A binder at this site faces a chemical problem: it must replace the water around the backbone of an exposed strand while fitting a surface where greasy side chains lie beside amides and acids. The target is the Next to BRCA1 central domain-containing protein of a Gemmatimonadota bacterium, possibly just one domain of it, and the binder is a 65-residue minibinder.

Target sequence: MRPNRIALFAIPLLSLVAIQPPASAQIGQGQQEIQITRTAATVAQPQEEVWDVMPYTHATLQLKVTELSLTGGASIHFYLQTSNTLSDQDWVPMDTLTVPAAATMPQFDIVELSLDSPNPLGHYLRWQAEFSHSSSTQYAVFWVDLVGRR

Starting binder: MIYYQLILTNKEGNRIIARGYSLDGFDDDDDKYYIAYSIDDNGKPRLIIVPKEDIVKKEIIEVEE

Predicted complex (target, then binder):
């Protein structure tokens, strides 16, 4: 049995509901908060979650930190990184946001990347967070939104 | 309704709890991190990333509401 009744004639009308083609598209994890907890020095975006930005010539990354619990006197560093490969040794920091334990939430950063800028756009983008102090009770909650353009 | 909890206990005995409607969202394949595609108390998605080196105990339980 062929499901010919599935939406074949309604696809043009679905542009009224959900399928508006945007001039740019949000990719990756942009719509969910990320919680990290750790005693190790760094936490990096898992490899299966990094952004493949090959289709794009420009990208805007926005970081929003909404919750933070750090040891007194500590900071967290958020590195926005690019690479042409997925090898751990190839990632290069493009921008850094440093948030001290006493900071008022939320904290924001935005960076624009392009093929022709001092912050060149590689094949992949990721975030990495570095806690200045090691403690098993530290955590951060943040959002990273990526908008790619051609 | 049935949901699942991933419970990660750290070296100080603190628990990190991820909730989900499917076990498929609890990813243990990464060599460095436990990764949970979880929901928060309001039902909104939250990705939880926990270094495995911080964790001494992993439990998954089924909960009936």
């Amino acid at each position: 049995m062929r499901p010919n009744r599935i939406a074949l004639f309604a696809i043009p009308l679905l542009s009224l509901v959900a399928i508006q083609p945007p001039a740019s598209a949000q990719i990756g994890q942009g719509q969910q908060e990320i919680q990290i907890t750790r005693t190790a020095a760094t936490v990096a975006q898992p490899q299966e979650e990094v952004w493949d930005v090959m289709p794009y010539t420009h990208a805007t990354l926005q970081l929003k930190v909404t919750e933070l619990s750090l040891t007194g006197g500590a900071s967290i560093h958020f590195y926005l990184q690019t690479s042409n490969t997925l090898s751990d040794q190839d990632w290069v920091p493009m921008d850094t946001l440093t948030v001290p334990a006493a900071a008022t939430m939320p904290q924001f950063d935005i960076v624009e990347l392009s093929l022709d800028s001092p912050n060149p756009l590689g094949h992949y983008l990721r975030w990495q967070a570095e806690f200045s102090h090691s403690s098993s009770t530290q955590y951060a909650v943040f959002w990273v939104d990526l908008v790619g353009r051609r | 309704m049935i949901y699942y909890q991933l419970i990660l206990t750290n070296k100080e005995g603190n628990r990190i709890i991820a909730r989900g409607y499917s076990l498929d969202g609890f990813d243990d394949d990464d060599d460095k991190y436990y990764i949970a595609y979880s929901i928060d108390d309001n039902g909104k998605p939250r990705l939880i990333i926990v270094p495995k080196e911080d964790i001494v105990k992993k439990e998954i339980i089924e909960v009936e509401e």

Every structure and outcome here is computed, and none rests on an experiment. Each variant is compared with the parent sequence, meaning the best design so far. Mutations are always in the binder.

## Variant 1

Problem: We change D to K at position 30, L to I at 47 and P to L at 51. D30 lies near the like-charged target E48, and P51 grazes the target. L47, in the binder's fourth strand, packs against target Q32 and I34 and pairs its backbone with E33 and Q35. Do these mutations affect binding at all?

Solution: Yes, they are predicted to weaken it. No reliable pose emerges, so contacts cannot tell us which mutation is responsible.

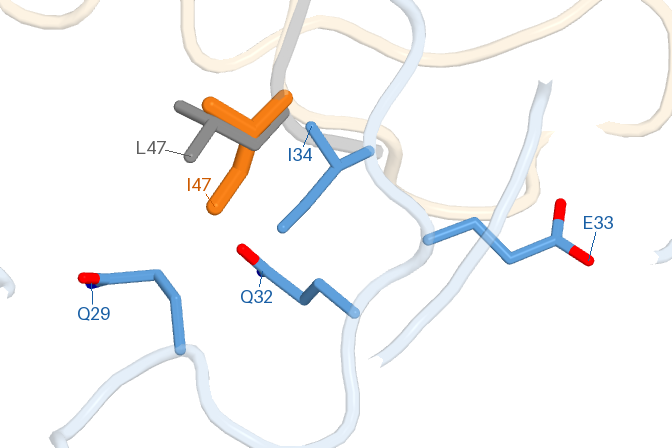
L to I at position 47 beside target Q32, E33 and I34, with the old side chain gray, the new one orange and target residues blue. Dashes in these pictures mark polar contacts in a single prediction; the description keeps to bonds found in a majority of the models.

## Variant 2

Problem: I16 rests on target T37, while R46 forms a salt bridge with target E33 and a hydrogen bond with Q35. Would I to M at position 16 with R to Q at 46 be a step backward?

Solution: Yes, predicted binding worsens, and the binder's placement is uncertain. Glutamine cannot form the salt bridge, a plausible cost, though the two mutations are not separated.

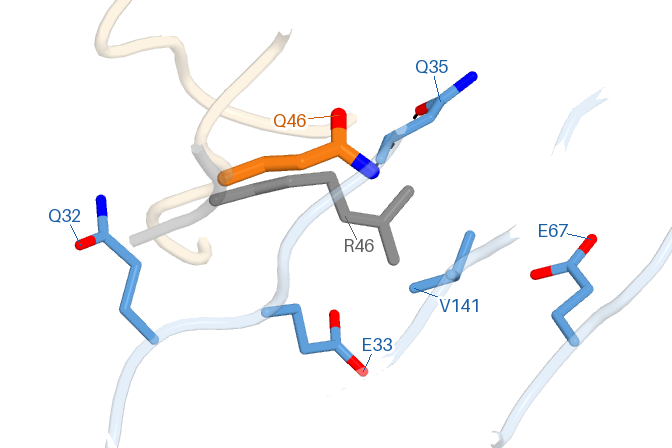
R to Q at position 46, with target E33, Q35, E67 and V141.

## Variant 3

Problem: Take Y to V at position 33, L to H at 47 and V to Y at 50. Y33 contacts target V43 and the A44 backbone, L47 lies along the target strand, and V50 brushes target T37. Which binds more strongly, variant or parent?

Solution: The parent, by prediction. The variant has no trustworthy pose, leaving the cause open.

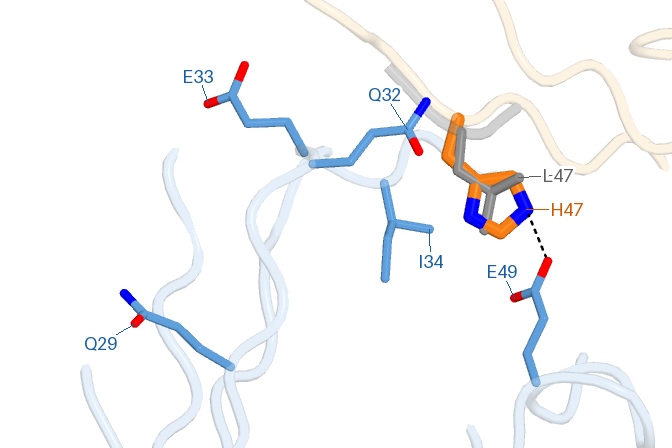
L to H at position 47, with target Q32, E33, I34 and E49.

## Variant 4

Problem: I35, in the binder's third strand, packs against target P46. Does I to L at position 35 hurt or help?

Solution: It helps predicted binding, and this becomes the parent sequence. L35 keeps the contact, binder Y33 gains packing on target A44 and P46, and binder I49 reaches target I34, although two hydrogen bonds disappear. Moving the side chain's branch outward may let its neighbors settle closer.

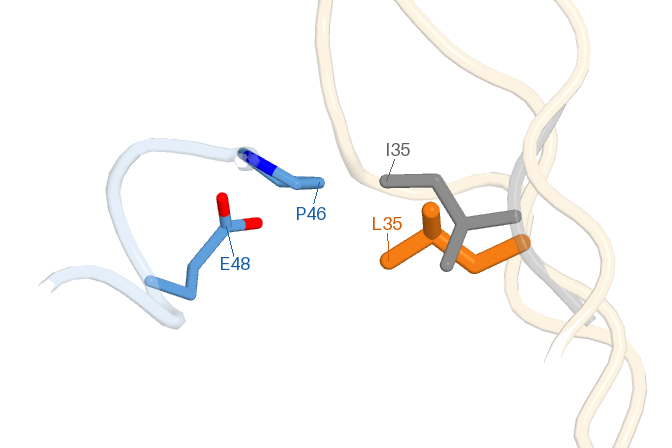
I to L at position 35, with target P46 and E48.

## Variant 5

Problem: Now try L to Y at position 35, P to H at 45 and L to F at 47. L35 sits on target P46, L47 on Q32, and P45 skims Q31 through E33. Might this make a weaker binder?

Solution: Yes, a weaker one is predicted. Y35 and F47 both touch target P46, while binder Y33 loses its packing on target A44 and P46. The added rings may crowd that patch.

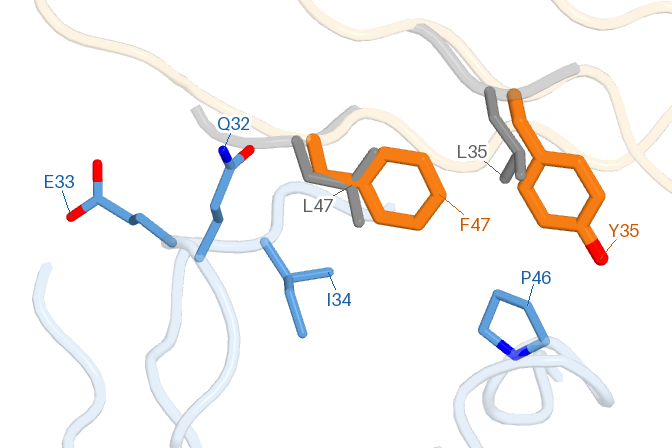
L to F at position 47 and L to Y at 35, with target Q32, E33, I34 and P46.

## Variant 6

Problem: We want a binder at least as good as the parent. Does I to V at position 48, which packs against target Q35, clear that bar?

Solution: Yes, it roughly matches the parent in the prediction, but is not adopted. V48 still reaches target Q35, suggesting that the extra carbon adds little.

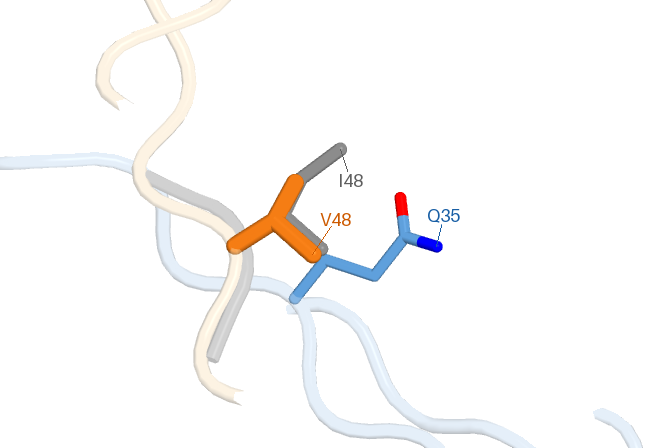
I to V at position 48, with target Q35.

## Variant 7

Problem: N10 and E12 barely reach target S136, and P45 is just as marginal near target Q32. Do N to D at position 10, E to L at 12 and P to K at 45 do anything to binding?

Solution: Yes, modelled binding weakens. L12 packs on target S136, but D10 makes no lasting contact. Binder N14 loses a hydrogen bond to target S136 and binder Y33 loses packing, which together may outweigh the gains.

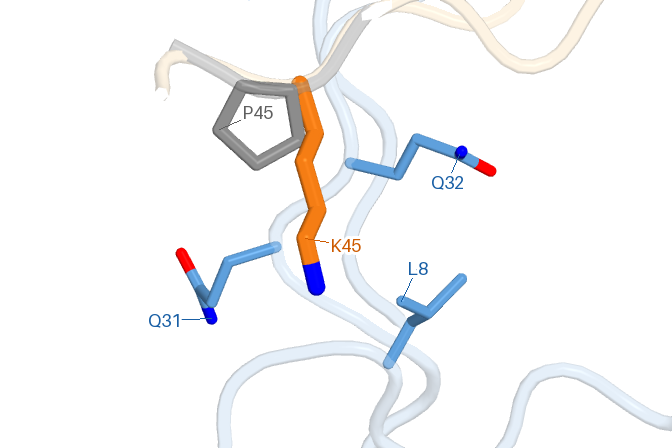
P to K at position 45, with target L8, Q31 and Q32.

## Variant 8

Problem: Would L to A at position 35, the residue resting on target P46, set the binder back?

Solution: Yes, predicted binding worsens greatly. A35 holds no steady contact, and binder Y33 also leaves target P46. A lone methyl group seems too short to cover the proline ring.

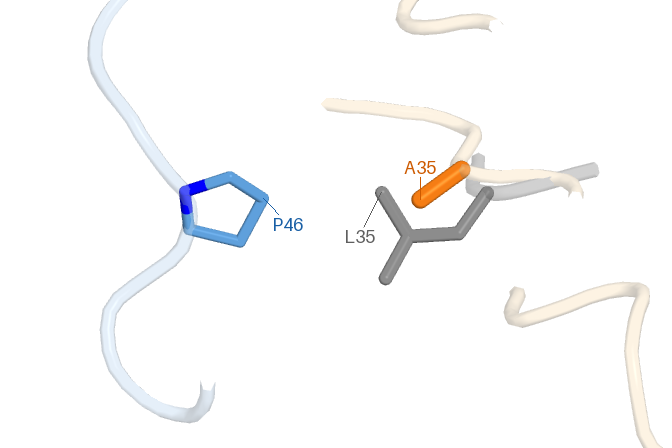
L to A at position 35, with target P46.

## Variant 9

Problem: Consider K to T at position 32, P to E at 45 and E to S at 53. K32 forms a salt bridge with target D88, P45 grazes target Q32, and E53 lies on target A40. How does this rank against the parent?

Solution: The parent is expected to bind more strongly. T32 and S53 lose their contacts, and E45 puts an acid near target E33. Any of these could contribute.

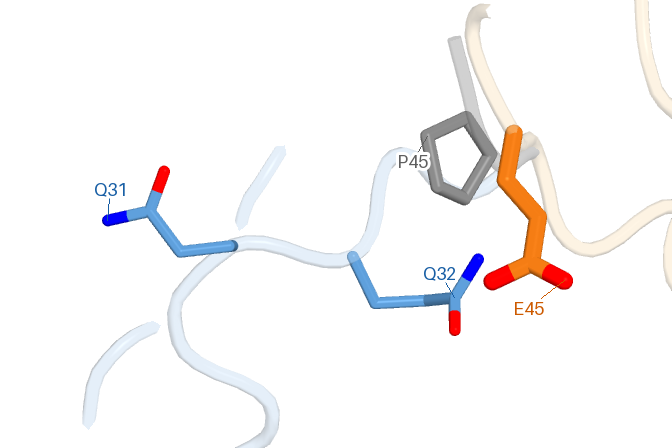
P to E at position 45, with target Q31 and Q32.

## Variant 10

Problem: D30 is near target E48, and I49 nestles among target I34, V43, P46 and W127. Do D to G at position 30 and I to N at 49 hurt or help?

Solution: They hurt badly in the prediction, with no dependable pose. A polar amide probably suits this greasy pocket poorly, though the glycine may share the blame.

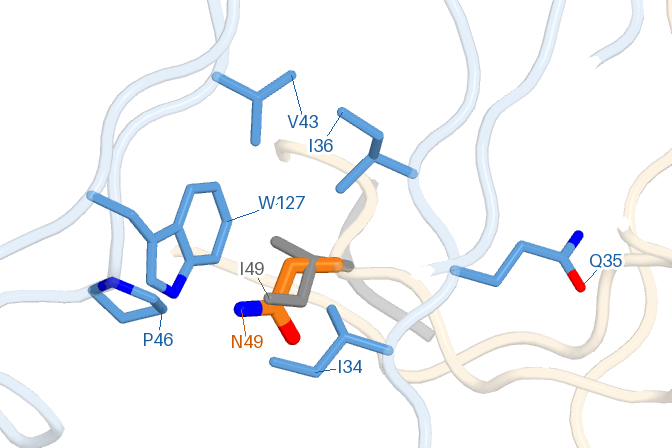
I to N at position 49, with the variant laid onto the earlier pose beside target I34, V43, P46 and W127.

## Variant 11

Problem: Next come D to E at position 30, near target E48, and L to F at 35, on target P46. Is this a weaker binder?

Solution: Yes, much weaker, as modelled. E30 keeps the like-charge pairing. F35 touches target P46, but binder Y33 loses its packing on target A44 and P46, as happened with Y35. A ring at 35 may displace it.

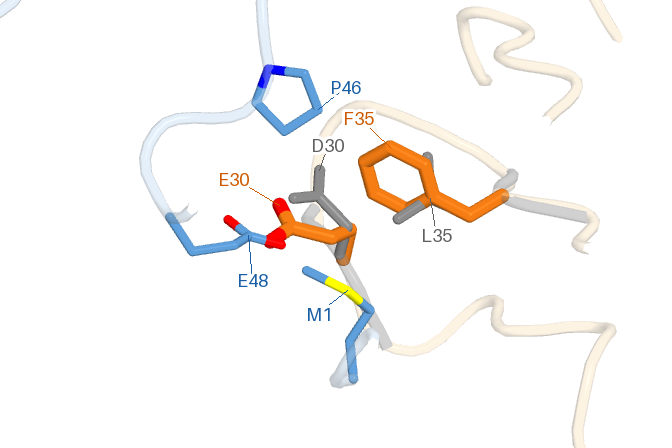
D to E at position 30 and L to F at 35, with the old binder laid onto the new pose beside target M1, P46 and E48.

## Variant 12

Problem: With D to H at position 30, near target E48, and L to K at 47, on target Q32, do we at least equal the parent?

Solution: No, predicted binding falls far short. H30 hardly touches target E48, and K47 gains a salt bridge to target E49. However, binder Y33 and L35 lose packing across target V43, A44 and P46, for which the new ion pair apparently cannot compensate.

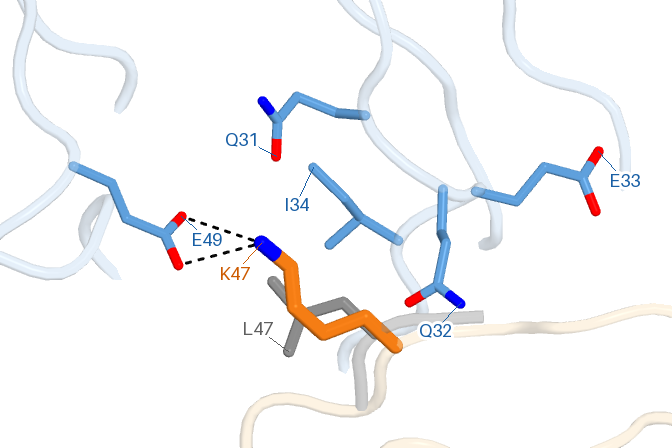
L to K at position 47, with target Q32, E33, I34 and E49.

## Variant 13

Problem: E12 grazes target S136, and L47 packs on target Q32. Do E to Y at position 12 and L to Y at 47 change binding?

Solution: Yes, they are predicted to strengthen it, giving a new parent sequence. Y12 packs against target T39 and S136. Y47 keeps the backbone pairing, lies against target E49 and hydrogen bonds to it, a bond that binder Y37 gives up. Either tyrosine could supply the gain.

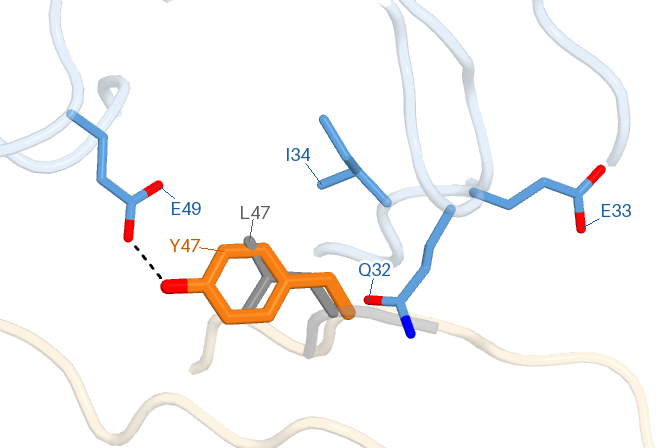
L to Y at position 47, with target Q32, E33, I34 and E49.

## Variant 14

Problem: Y47 both packs on and hydrogen bonds to target E49. Would Y to T at position 47 be a step backward?

Solution: Yes, a large one in predicted binding. T47 retains the backbone pairing and bonds to target Q32, but no longer reaches E49. Binder Y37 recovers its bond to that glutamate, so the ring's lost packing may be what matters.

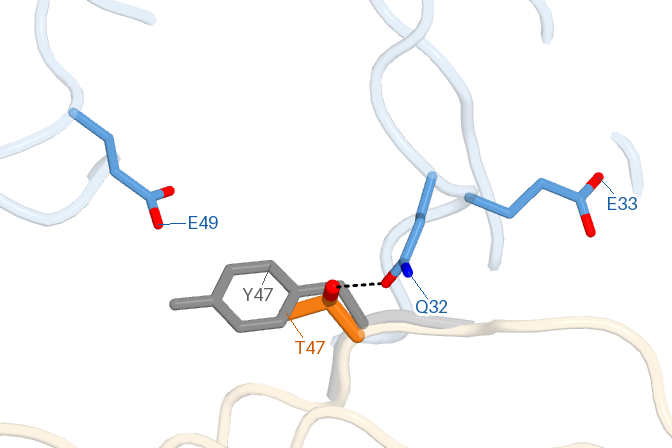
Y to T at position 47, with target Q32, E33 and E49.

## Variant 15

Problem: Replace the same contact with target E49 using Y to Q at position 47. Which sequence binds more strongly?

Solution: The parent is predicted to, though the gap is smaller than with threonine. Q47 keeps the hydrogen bond to target E49 but packs on Q32 instead, and binder D54 loses contacts. The bond alone seems unable to replace tyrosine's broad face.

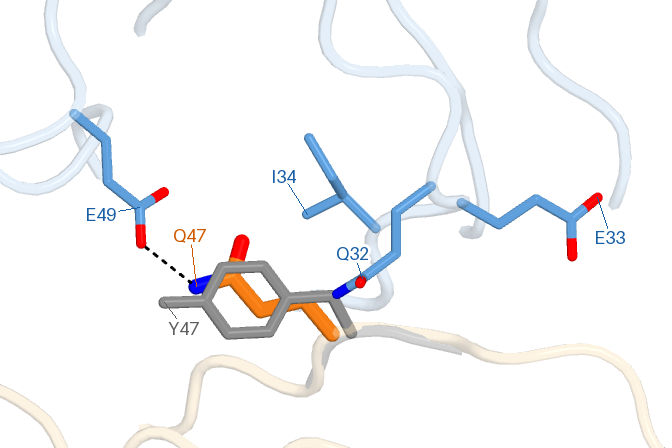
Y to Q at position 47, with target Q32, E33, I34 and E49.

## Variant 16

Problem: Combine L to A at position 35, I to V at 48 and I to M at 49. L35 covers target P46, I48 brushes Q35, and I49 fills the pocket by W127. Does this hurt or help?

Solution: It hurts predicted binding severely. M49 stays in the pocket but loses target I34 and a backbone bond to T37, while A35 loses its contact. Alanine was already very costly alone, so methionine's effect remains unclear.

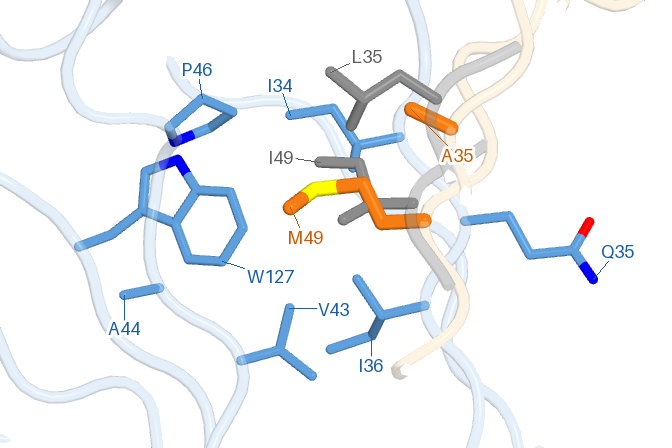
I to M at position 49 and L to A at 35, with target I34, I36, V43, P46 and W127.

## Variant 17

Problem: We change N to V at position 14, P to K at 45 and P to A at 51. N14 hydrogen bonds to target S136, P45 skims E33, and P51 packs on R38 and V43. Might this weaken the binder?

Solution: No, it is predicted to be stronger, and all three mutations are kept. V14 and K45 touch the target only lightly, while the A51 backbone hydrogen bonds to target T39. Removing proline frees a backbone NH, which may explain the gain, although that mutation is not isolated.

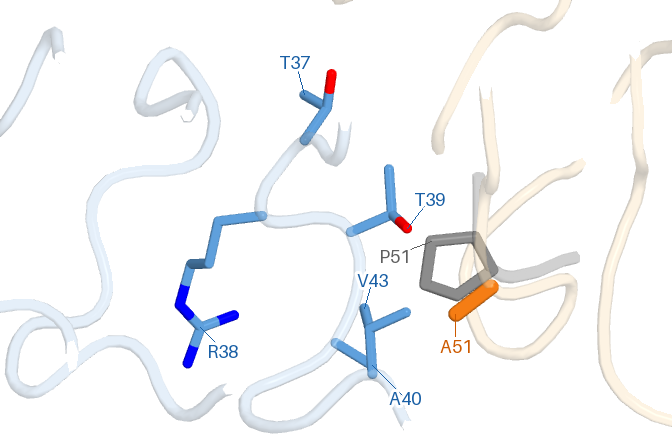
P to A at position 51, with target T37, R38, T39, A40 and V43.

## What this target wants

Variant 17 is the best design overall, with a confidently modelled interface and far better predicted binding than the start. It carries Y12, V14, L35, K45, Y47 and A51.

Final binder: MIYYQLILTNKYGVRIIARGYSLDGFDDDDDKYYLAYSIDDNGKKRYIIVAKEDIVKKEIIEVEE

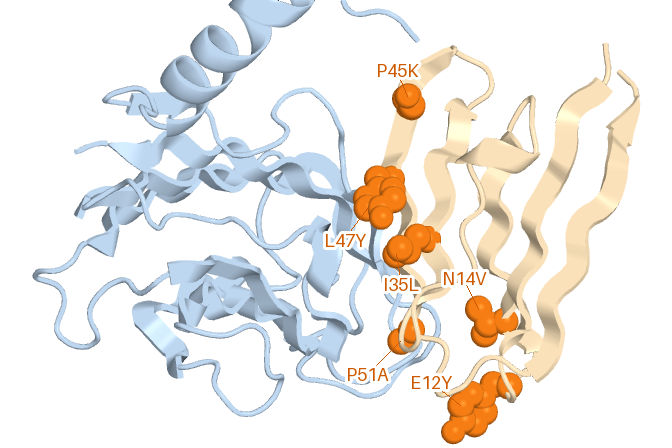
The final complex, with the target pale blue, the binder pale orange and side chains that differ from the start as orange spheres.

The predictions favor a binder strand whose positions 47 and 49 pair with the backbone of target E33 and Q35. At 47 they prefer tyrosine, which offers target E49 both packing and a hydrogen bond. Beside it they favor a hydrophobic cluster: I49 against target I34, V43, P46 and W127, L35 on P46, and Y33 across V43, A44 and P46.

Around this core, the best model matches target acids with basic binder residues: R46 with E33 and E67, K44 with E33, and K32 with D88. Binder Y12 rests on target S136 and the A51 backbone bonds to target T39, though these contributions are not tested singly. Position 48 tolerates isoleucine or valine.

The predictions most clearly disfavor alanine at 35 and threonine or glutamine in place of Y47. On the weaker evidence of combined mutations, they also disfavor a ring at 35, asparagine at 49, loss of R46, and a salt bridge gained at the expense of hydrophobic packing.